Building a Minibinder Against an Archaeal HhH-GPD Protein

An arginine on one of the target's helices stood out at this site, because two acidic side chains and a leucine of the starting binder all converged on it. The target was an HhH-GPD domain-containing protein from Candidatus Bathyarchaeota, and the binder was a 76-residue miniprotein. All structures were computed, and every effect on binding was a judgment drawn from a predicted interface, never a measurement.

Target sequence: MKARKKPNEALDRILSIYPRRWTPNREDPFKALIRTILSQNTNWRNEDKAYRRLEEAISVTPNTISAASFTDIADAIHPAGMYNQRSTIIKEVTKKVLALYDGDLTQVLSKPYPEAREELMKLPGVGKKTADVVLLFNAGKLVLPVDRHIARISKRLGLVPSNADYDTIRLTIEGGTAPENYMDAHIKLIQFGRDVCRAIKPRCGICPISDLCSFPTEAVRNKKSPNETESSLKRRKRAE

Starting binder: SEFTPEEVEENKDFYLDLFYDTGDLNAINDLLDLLILTADEAEAIIRDYFKDAPNAEEVIARAVAIARAREARMAQ

Computed backbone of the complex, before any changes:
Amino acid sequence: MKARKKPNEALDRILSIYPRRWTPNREDPFKALIRTILSQNTNWRNEDKAYRRLEEAISVTPNTISAASFTDIADAIHPAGMYNQRSTIIKEVTKKVLALYDGDLTQVLSKPYPEAREELMKLPGVGKKTADVVLLFNAGKLVLPVDRHIARISKRLGLVPSNADYDTIRLTIEGGTAPENYMDAHIKLIQFGRDVCRAIKPRCGICPISDLCSFPTEAVRNKKSPNETESSLKRRKRAE
Amino acid sequence: SEFTPEEVEENKDFYLDLFYDTGDLNAINDLLDLLILTADEAEAIIRDYFKDAPNAEEVIARAVAIARAREARMAQ
Repeated sequence: MKARKKPNEALDRILSIYPRRWTPNREDPFKALIRTILSQNTNWRNEDKAYRRLEEAISVTPNTISAASFTDIADAIHPAGMYNQRSTIIKEVTKKVLALYDGDLTQVLSKPYPEAREELMKLPGVGKKTADVVLLFNAGKLVLPVDRHIARISKRLGLVPSNADYDTIRLTIEGGTAPENYMDAHIKLIQFGRDVCRAIKPRCGICPISDLCSFPTEAVRNKKSPNETESSLKRRKRAE
Repeated sequence: SEFTPEEVEENKDFYLDLFYDTGDLNAINDLLDLLILTADEAEAIIRDYFKDAPNAEEVIARAVAIARAREARMAQ
């Protein structure tokens, strides 16, 4: 009898570790889009600080962002990092939202999924992941966005090839997840990637799905783990 | 400062995990811009990450030059 790796078994175990927590993003779609742009490779606390500062200083609407100076936006979002680049993106996104949709994203978000994502991706700085996050959490579309943690977990588990592209990973994870659980799965897989299946020094010894995972065996054979001394040294300097 | 000591540690863990996961130097640059790393600390991390890369010396020199320029701008 051959052993089979099934996406739904591994995903179900990961989902069972964490309490179910889903918080619909009920804010205006434009606010959701700007928040999601700020979330790109940004610590959640930094994103929250940046968004709150932007809302307080300028108010987040198409008209107010369009009227604001580059410097005021960049200063407000400073905690998110890459603030000069992101200020430019936010201004250009806003210009396009006004020009293409008269400031109203609801007409985009109401379209069927394939078309809605294609429309959102016309906006600068909006790739597949950013579009899918807005479509799932704000528009309720049944799409499971792929974050870097989800990609790493999927590849390590052997659910997809190591060179799989975004949509290959997305369709694989969607196929292993009941659609009503897509929001929870997105959040819980990211948390699992932060807590257990970390990029540096993954905690395979406490991993509840290690019996289903190819990674610990592959890591031992194919490459050295990051040097513990180098990682520990950096953390010890911080403790001083 | 924008960050408590706990938030500084959380940011360092997050952006270093991002950098080692992706090789994206923007993670290091964000830590510099947020005043969480010095250019000397960034150099050590960059050298560690790229030590076995093809063109390691060239890649490291360019990345370190950018890190030092960013630190200098923040000191202005």

That arginine was the target's Arg148. From the binder's first helix, Asp17 and Asp21 formed salt bridges with it and Leu18 lay against it, while Phe14 and Tyr15 covered the target loop from Asn41 to Asn43. Earlier in that helix, Glu7 and Glu10 paired with the target's Lys49 and Arg45. The binder's second helix ran along the target from Pro79 to Met82. Each round made one substitution in the binder, starting from the best design so far.

In the first round, Leu18 to Phe was predicted to reduce affinity relative to the starting design. The ring touched the same target residues as the leucine, Asn41 and Arg148, so its bulk reached no new partner. At the target's Asn43, the binder gained a hydrogen bond from Asn11 but lost the backbone bond from Tyr15. The larger side chain may have disturbed the fit along this loop, and leucine stayed.

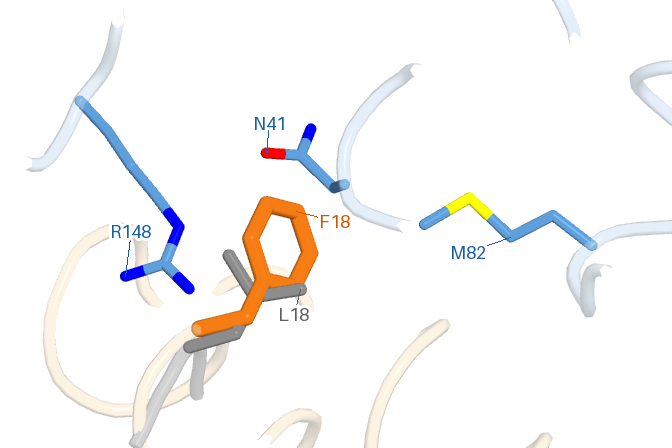
Leu18 to Phe beside the target's Asn41, Met82 and Arg148, with the old side chain gray, the new one orange and target residues blue. The close-ups each come from a single predicted structure, whose polar contacts are dashed; the discussion ignores those that don't recur across predictions.

For the Asp21 to Glu variant, the predicted strength of binding grew. Aspartate, in the first helix, already formed salt bridges with the target's Arg148 and Arg152 and rested against Arg152 and Ala199. Glutamate kept all of this and also lay along Arg148. Its extra methylene probably let the same charge reach the arginines more comfortably. Elsewhere, the binder's Asp33 met the target's Tyr83, while Glu7 lost its salt bridge to Lys49. Glu21 was carried forward in the new best design.

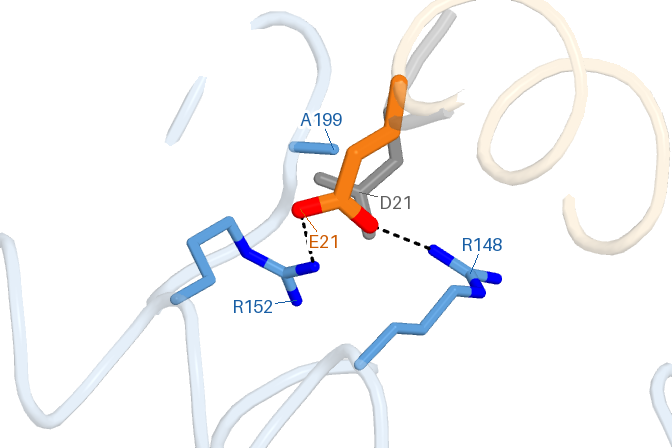
Asp21 to Glu with the target's Arg148, Arg152 and Ala199.

As a result of Asn26 to Tyr, computed affinity decreased. Both side chains, in the second helix, touched only the target's Met82. With tyrosine the binder shifted on the target, and its Tyr15 came away from Thr42. An aromatic ring often suits a methionine, but here it seemed to be accommodated only by moving the binder. Asn26 was retained.

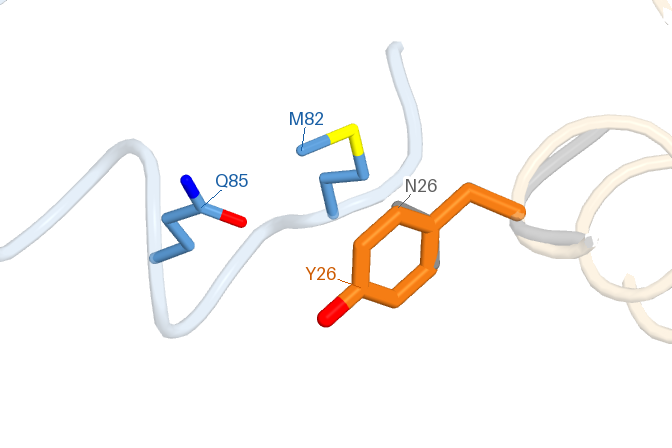
Asn26 to Tyr near the target's Met82 and Gln85, with the old binder laid onto the new pose.

The Leu32 to Ile variant was modelled to bind about as tightly as the best design so far. Neither side chain, in the second helix, made a lasting contact with the target, so exchanging these similar hydrophobic residues plausibly mattered little. The binder's Glu10 stopped lying against Arg45, without evident cost. The substitution was not adopted.

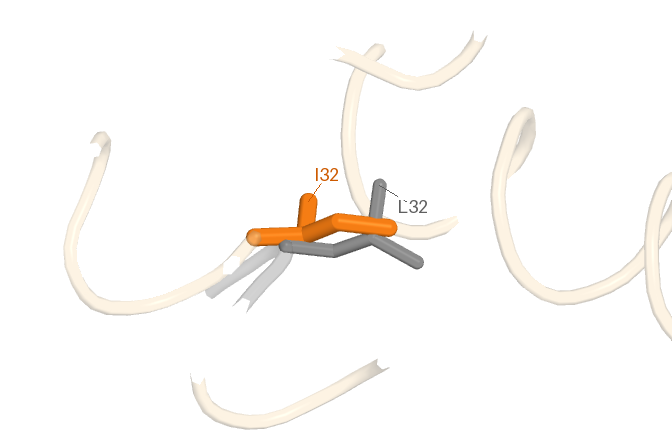
Leu32 to Ile, with no target residue close enough to be drawn.

Thr22 to Trp was predicted to reduce affinity sharply. Threonine, in the first helix, only grazed the target's Arg148, whereas tryptophan pressed against it, and the binder's Glu7 regained its salt bridge to Lys49. However, the whole binder shifted, which suggested that the indole did not fit the existing arrangement. Added contact was no guarantee of a better interface, and Thr22 remained.

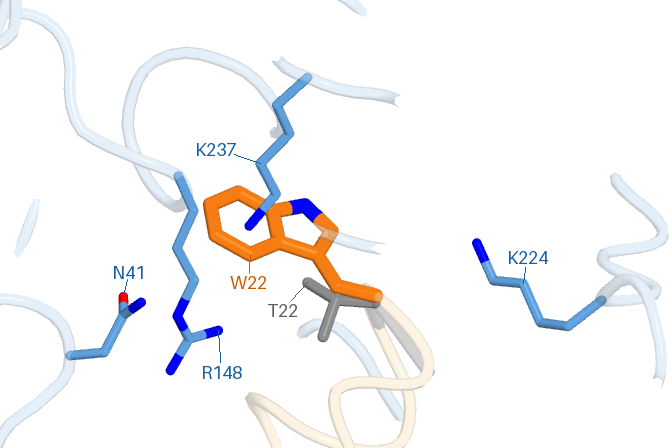
Thr22 to Trp near the target's Asn41 and Arg148, with the old binder laid onto the new pose.

With Glu10 to Leu, the expected strength of binding shrank. Glutamate had offered a salt bridge to the target's Arg45 and a hydrogen bond to Trp44, while leucine could only rest against Arg45. The binder's Tyr15 also lost its hold on Thr42 and Asn43, although Glu2 and Phe3 gained contacts around Lys49, His78 and Pro79. Leaving the arginine without a polar partner was a likely cause, and the change was dropped.

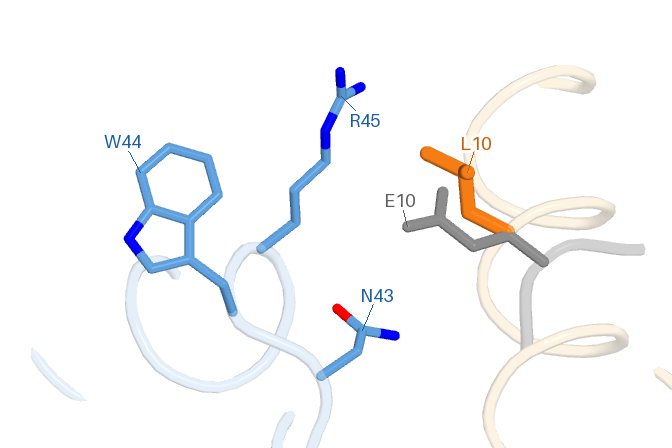
Glu10 to Leu with the target's Asn43, Trp44 and Arg45.

As a result of Glu10 to Arg, predicted affinity fell steeply. The new side chain still lay against the target's Arg45, but the salt bridge and the hydrogen bond to Trp44 were gone, and positive charge now faced positive charge. Replacing attraction with repulsion would explain why this cost more than leucine had. Glu10 stayed.

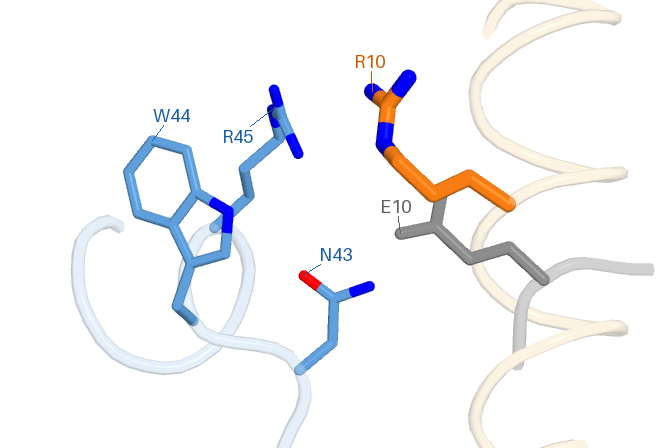
Glu10 to Arg with the target's Asn43, Trp44 and Arg45.

The Leu18 to Tyr variant was computed to bind far less tightly than the best design so far. Tyrosine kept the contacts with the target's Asn41 and Arg148 and added a hydrogen bond to Asn41. The binder's Glu7 and Asn11 gained polar contacts too, but Tyr15 lost its packing on Thr42 and Asn43 and its backbone hydrogen bond. As with phenylalanine, a ring here appeared to unsettle a neighbor, and it was not kept.

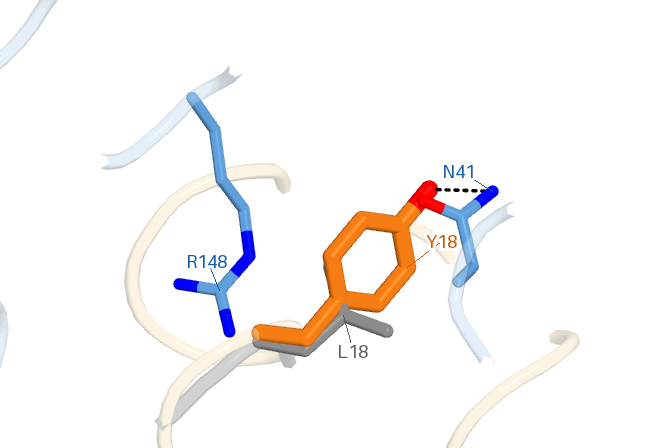
Leu18 to Tyr with the target's Asn41 and Arg148.

Glu21 to Trp was predicted to weaken binding greatly. Tryptophan covered the same target residues, Arg148, Arg152 and Ala199, but could not form the salt bridges. The binder's Tyr15 also left Asn43, while Glu7 recovered Lys49. Since aspartate and glutamate had both paired with these arginines, negative charge seemed to be what the position needed, with packing a poor substitute. Glu21 was retained.

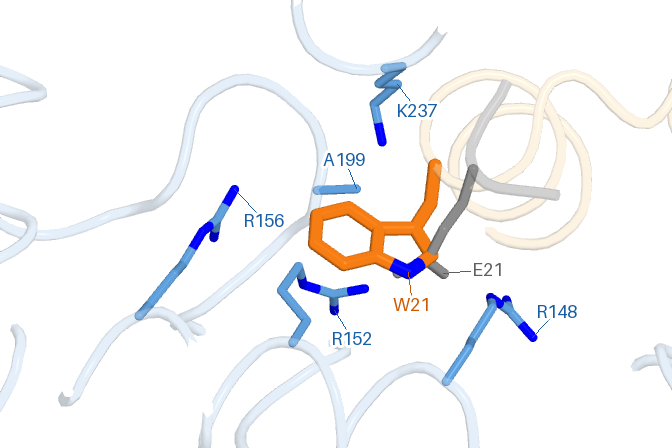
Glu21 to Trp with the target's Arg148, Arg152 and Ala199.

For the Leu18 to Asp variant, the modelled strength of binding declined. Aspartate formed a salt bridge with the target's Arg148 but gave up leucine's contact with Asn41. The binder shifted, bringing its Asp13, Phe14 and Asn29 to the target's Arg198, Arg194 and Met82, respectively, and loosening Glu10 against Arg45. With Asp17 and Glu21 already serving Arg148, another acid was perhaps worth less than a nonpolar side chain spanning the gap to Asn41. Leucine stayed.

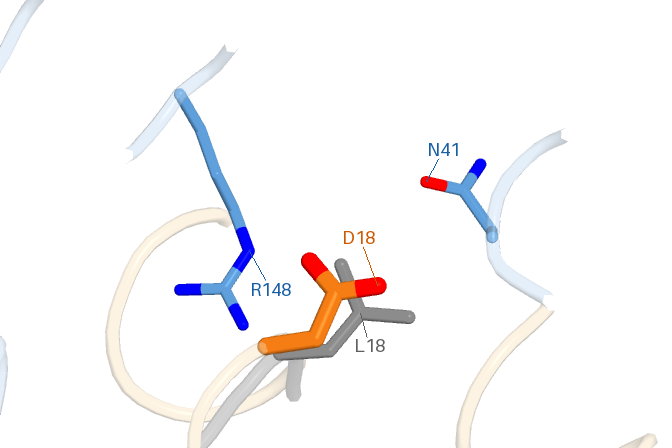
Leu18 to Asp with the target's Asn41 and Arg148.

As a result of Phe14 to Leu, expected affinity decreased. The ring had spanned the target's Asn41, Thr42 and Asn43, and leucine reached only the latter two. The binder's Tyr15 moved its hydrogen bond from the backbone of Asn43 to that of Ala80 and left Thr42, amid smaller changes at Glu7, Glu10 and Asp30. A broad, flat side chain probably covered this loop better, and Phe14 remained.

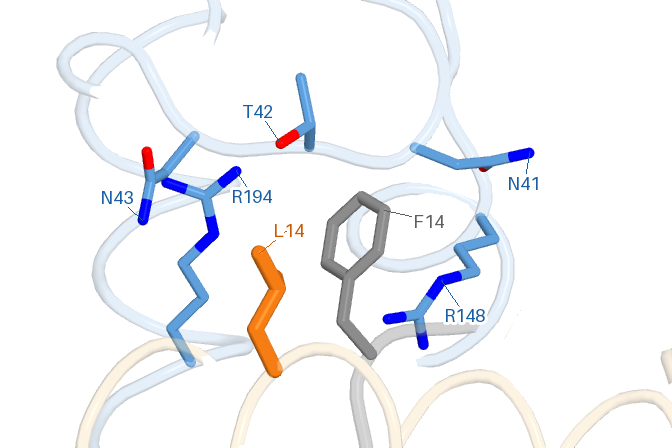
Phe14 to Leu with the target's Asn41, Thr42 and Asn43.

The Leu34 to Phe variant was predicted to bind more tightly than the best design so far. Leucine, in the second helix, had touched only the target's Pro79, whereas phenylalanine extended across His78, Pro79 and Gly81. Aromatic rings pack well on proline, and glycine leaves its backbone exposed, so this patch plausibly had room for one. The binder's Glu2 also gained hydrogen bonds to Lys49 and His78, and Phe3 settled on Pro79. Tyr15 lost contacts with Thr42 and Asn43, and Glu10 lost some packing on Arg45, so such losses were not always decisive. Phe34 joined Glu21 in the new best design.

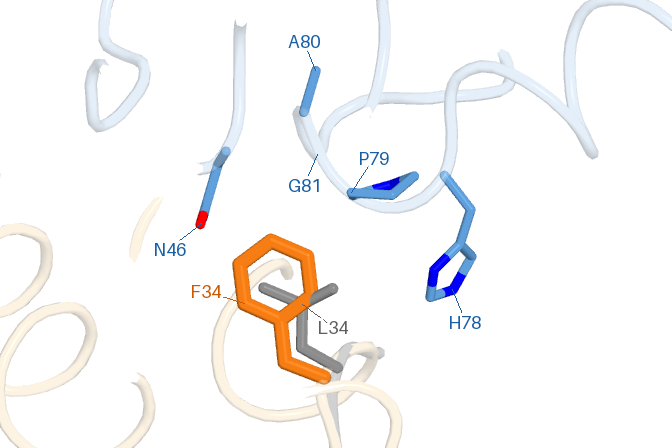
Leu34 to Phe with the target's His78, Pro79 and Gly81, the old binder laid onto the new pose.

Glu7 to Ile was predicted to reduce affinity. In the best design so far, this glutamate formed salt bridges with the target's Arg45 and Lys49, while isoleucine merely brushed Arg45. The binder shifted, with Glu2 losing its hydrogen bonds and Phe3 leaving Asn46, although Glu10 and Tyr15 gained contacts with Asn43. The acid probably helped anchor the binder's amino-terminal end, and it was retained.

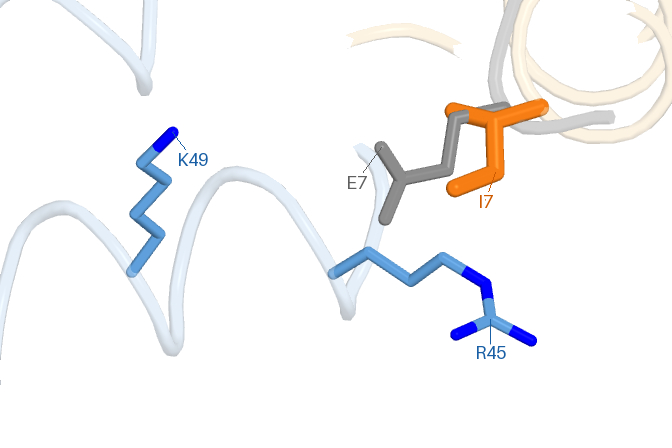
Glu7 to Ile with the target's Arg45 and Lys49.

For the Glu10 to His variant, the computed strength of binding persisted at about the same level. Histidine replaced the salt bridge to the target's Arg45 with a hydrogen bond and also leaned on Asn43, while the binder's Glu2 gained packing on His78. Together with the leucine and arginine results, obtained before Phe34 was present, this suggested that Arg45 needed a compatible polar partner, though not necessarily a charged one. With no clear gain, Glu10 stayed.

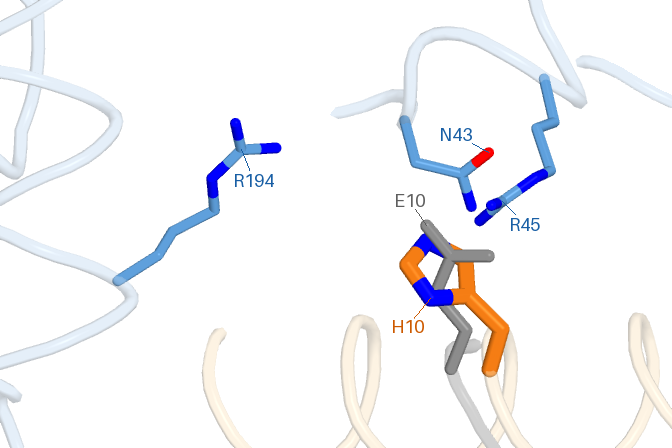
Glu10 to His with the target's Asn43, Arg45 and Arg194.

After Ala53 to Trp, predicted affinity held. Alanine, in a binder loop, had no lasting target contact, and tryptophan reached Arg235 in the target's highly charged tail. A contact so far outside the main site apparently added little, and the substitution was not carried forward.

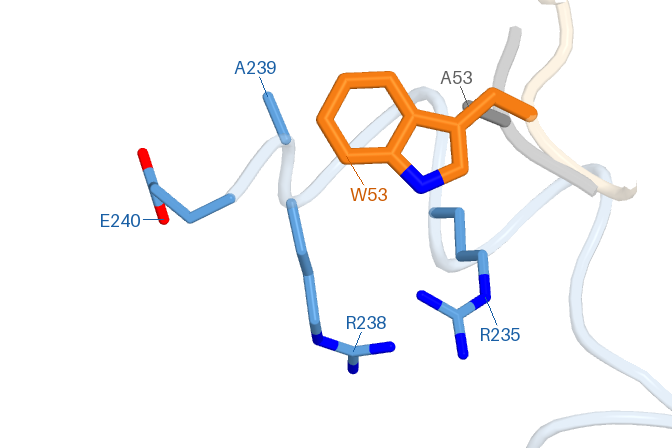
Ala53 to Trp near the target's Arg235, Arg238, Ala239 and Glu240.

The Pro54 to Lys variant was expected to bind about as tightly as the best design so far. Neither residue at this loop position touched the target consistently, which fitted the neutral result. The binder's Glu2, Glu10 and Phe14 gained packing on His78, Arg45 and Arg194, respectively, without noticeable benefit. Pro54 remained.

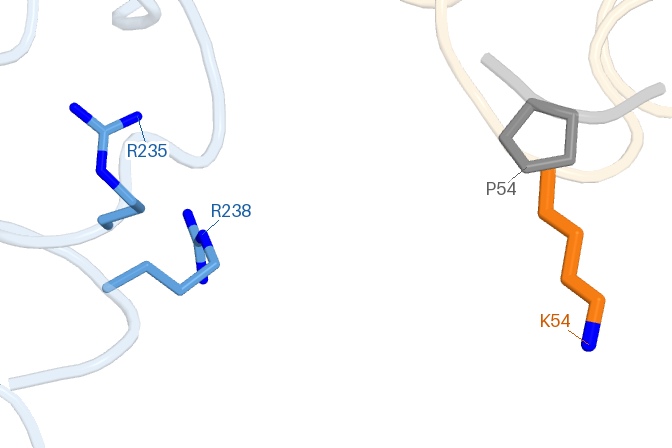
Pro54 to Lys near the target's Arg235 and Arg238.

Leu18 to Lys was predicted to lower affinity. Lysine preserved the packing on the target's Asn41 and Arg148 and added a hydrogen bond to the Asn41 backbone, so the contacts alone did not explain the loss. Its positive charge near Arg148 may have been unfavorable. Leucine, compact and nonpolar, had fared better than either ring or either charge, and it stayed.

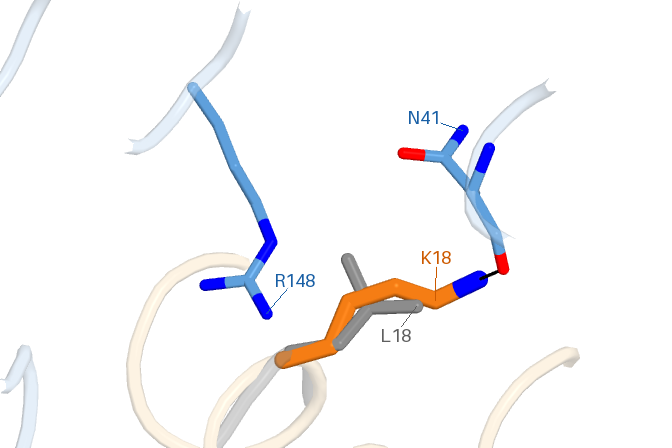
Leu18 to Lys with the target's Asn41 and Arg148.

The best design overall carried Asp21 to Glu and Leu34 to Phe. It was predicted to bind far better than the start, with a confidently modelled interface.

Final binder: SEFTPEEVEENKDFYLDLFYETGDLNAINDLLDFLILTADEAEAIIRDYFKDAPNAEEVIARAVAIARAREARMAQ

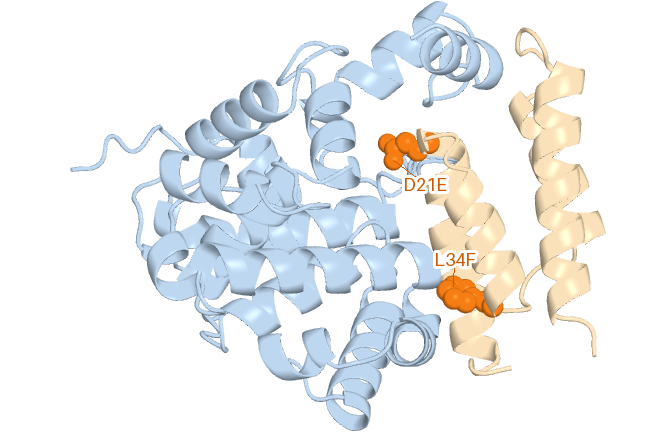
The whole final complex, with the target pale blue, the binder pale orange and the side chains that differ from the start shown as orange spheres.

The predictions favored acidic side chains facing the target's basic residues. At binder position 21, glutamate served Arg148 and Arg152 best, alongside Asp17, which was never varied. Glu7 suited Arg45 and Lys49, and position 10 accepted glutamate or histidine beside Arg45. They also favored phenylalanine on the two spread-out patches, at position 14 over Asn41 to Asn43 and at position 34 over His78, Pro79 and Gly81, with leucine at position 18 between Asn41 and Arg148.

The predictions argued against large rings at binder positions 18, 21, 22 and 26, hydrophobic replacements for the acids at 7 and 10, positive charge next to the target's arginines, and an extra acid at 18. The changes at 32, 53 and 54, away from the main interface, offered no modelled gain.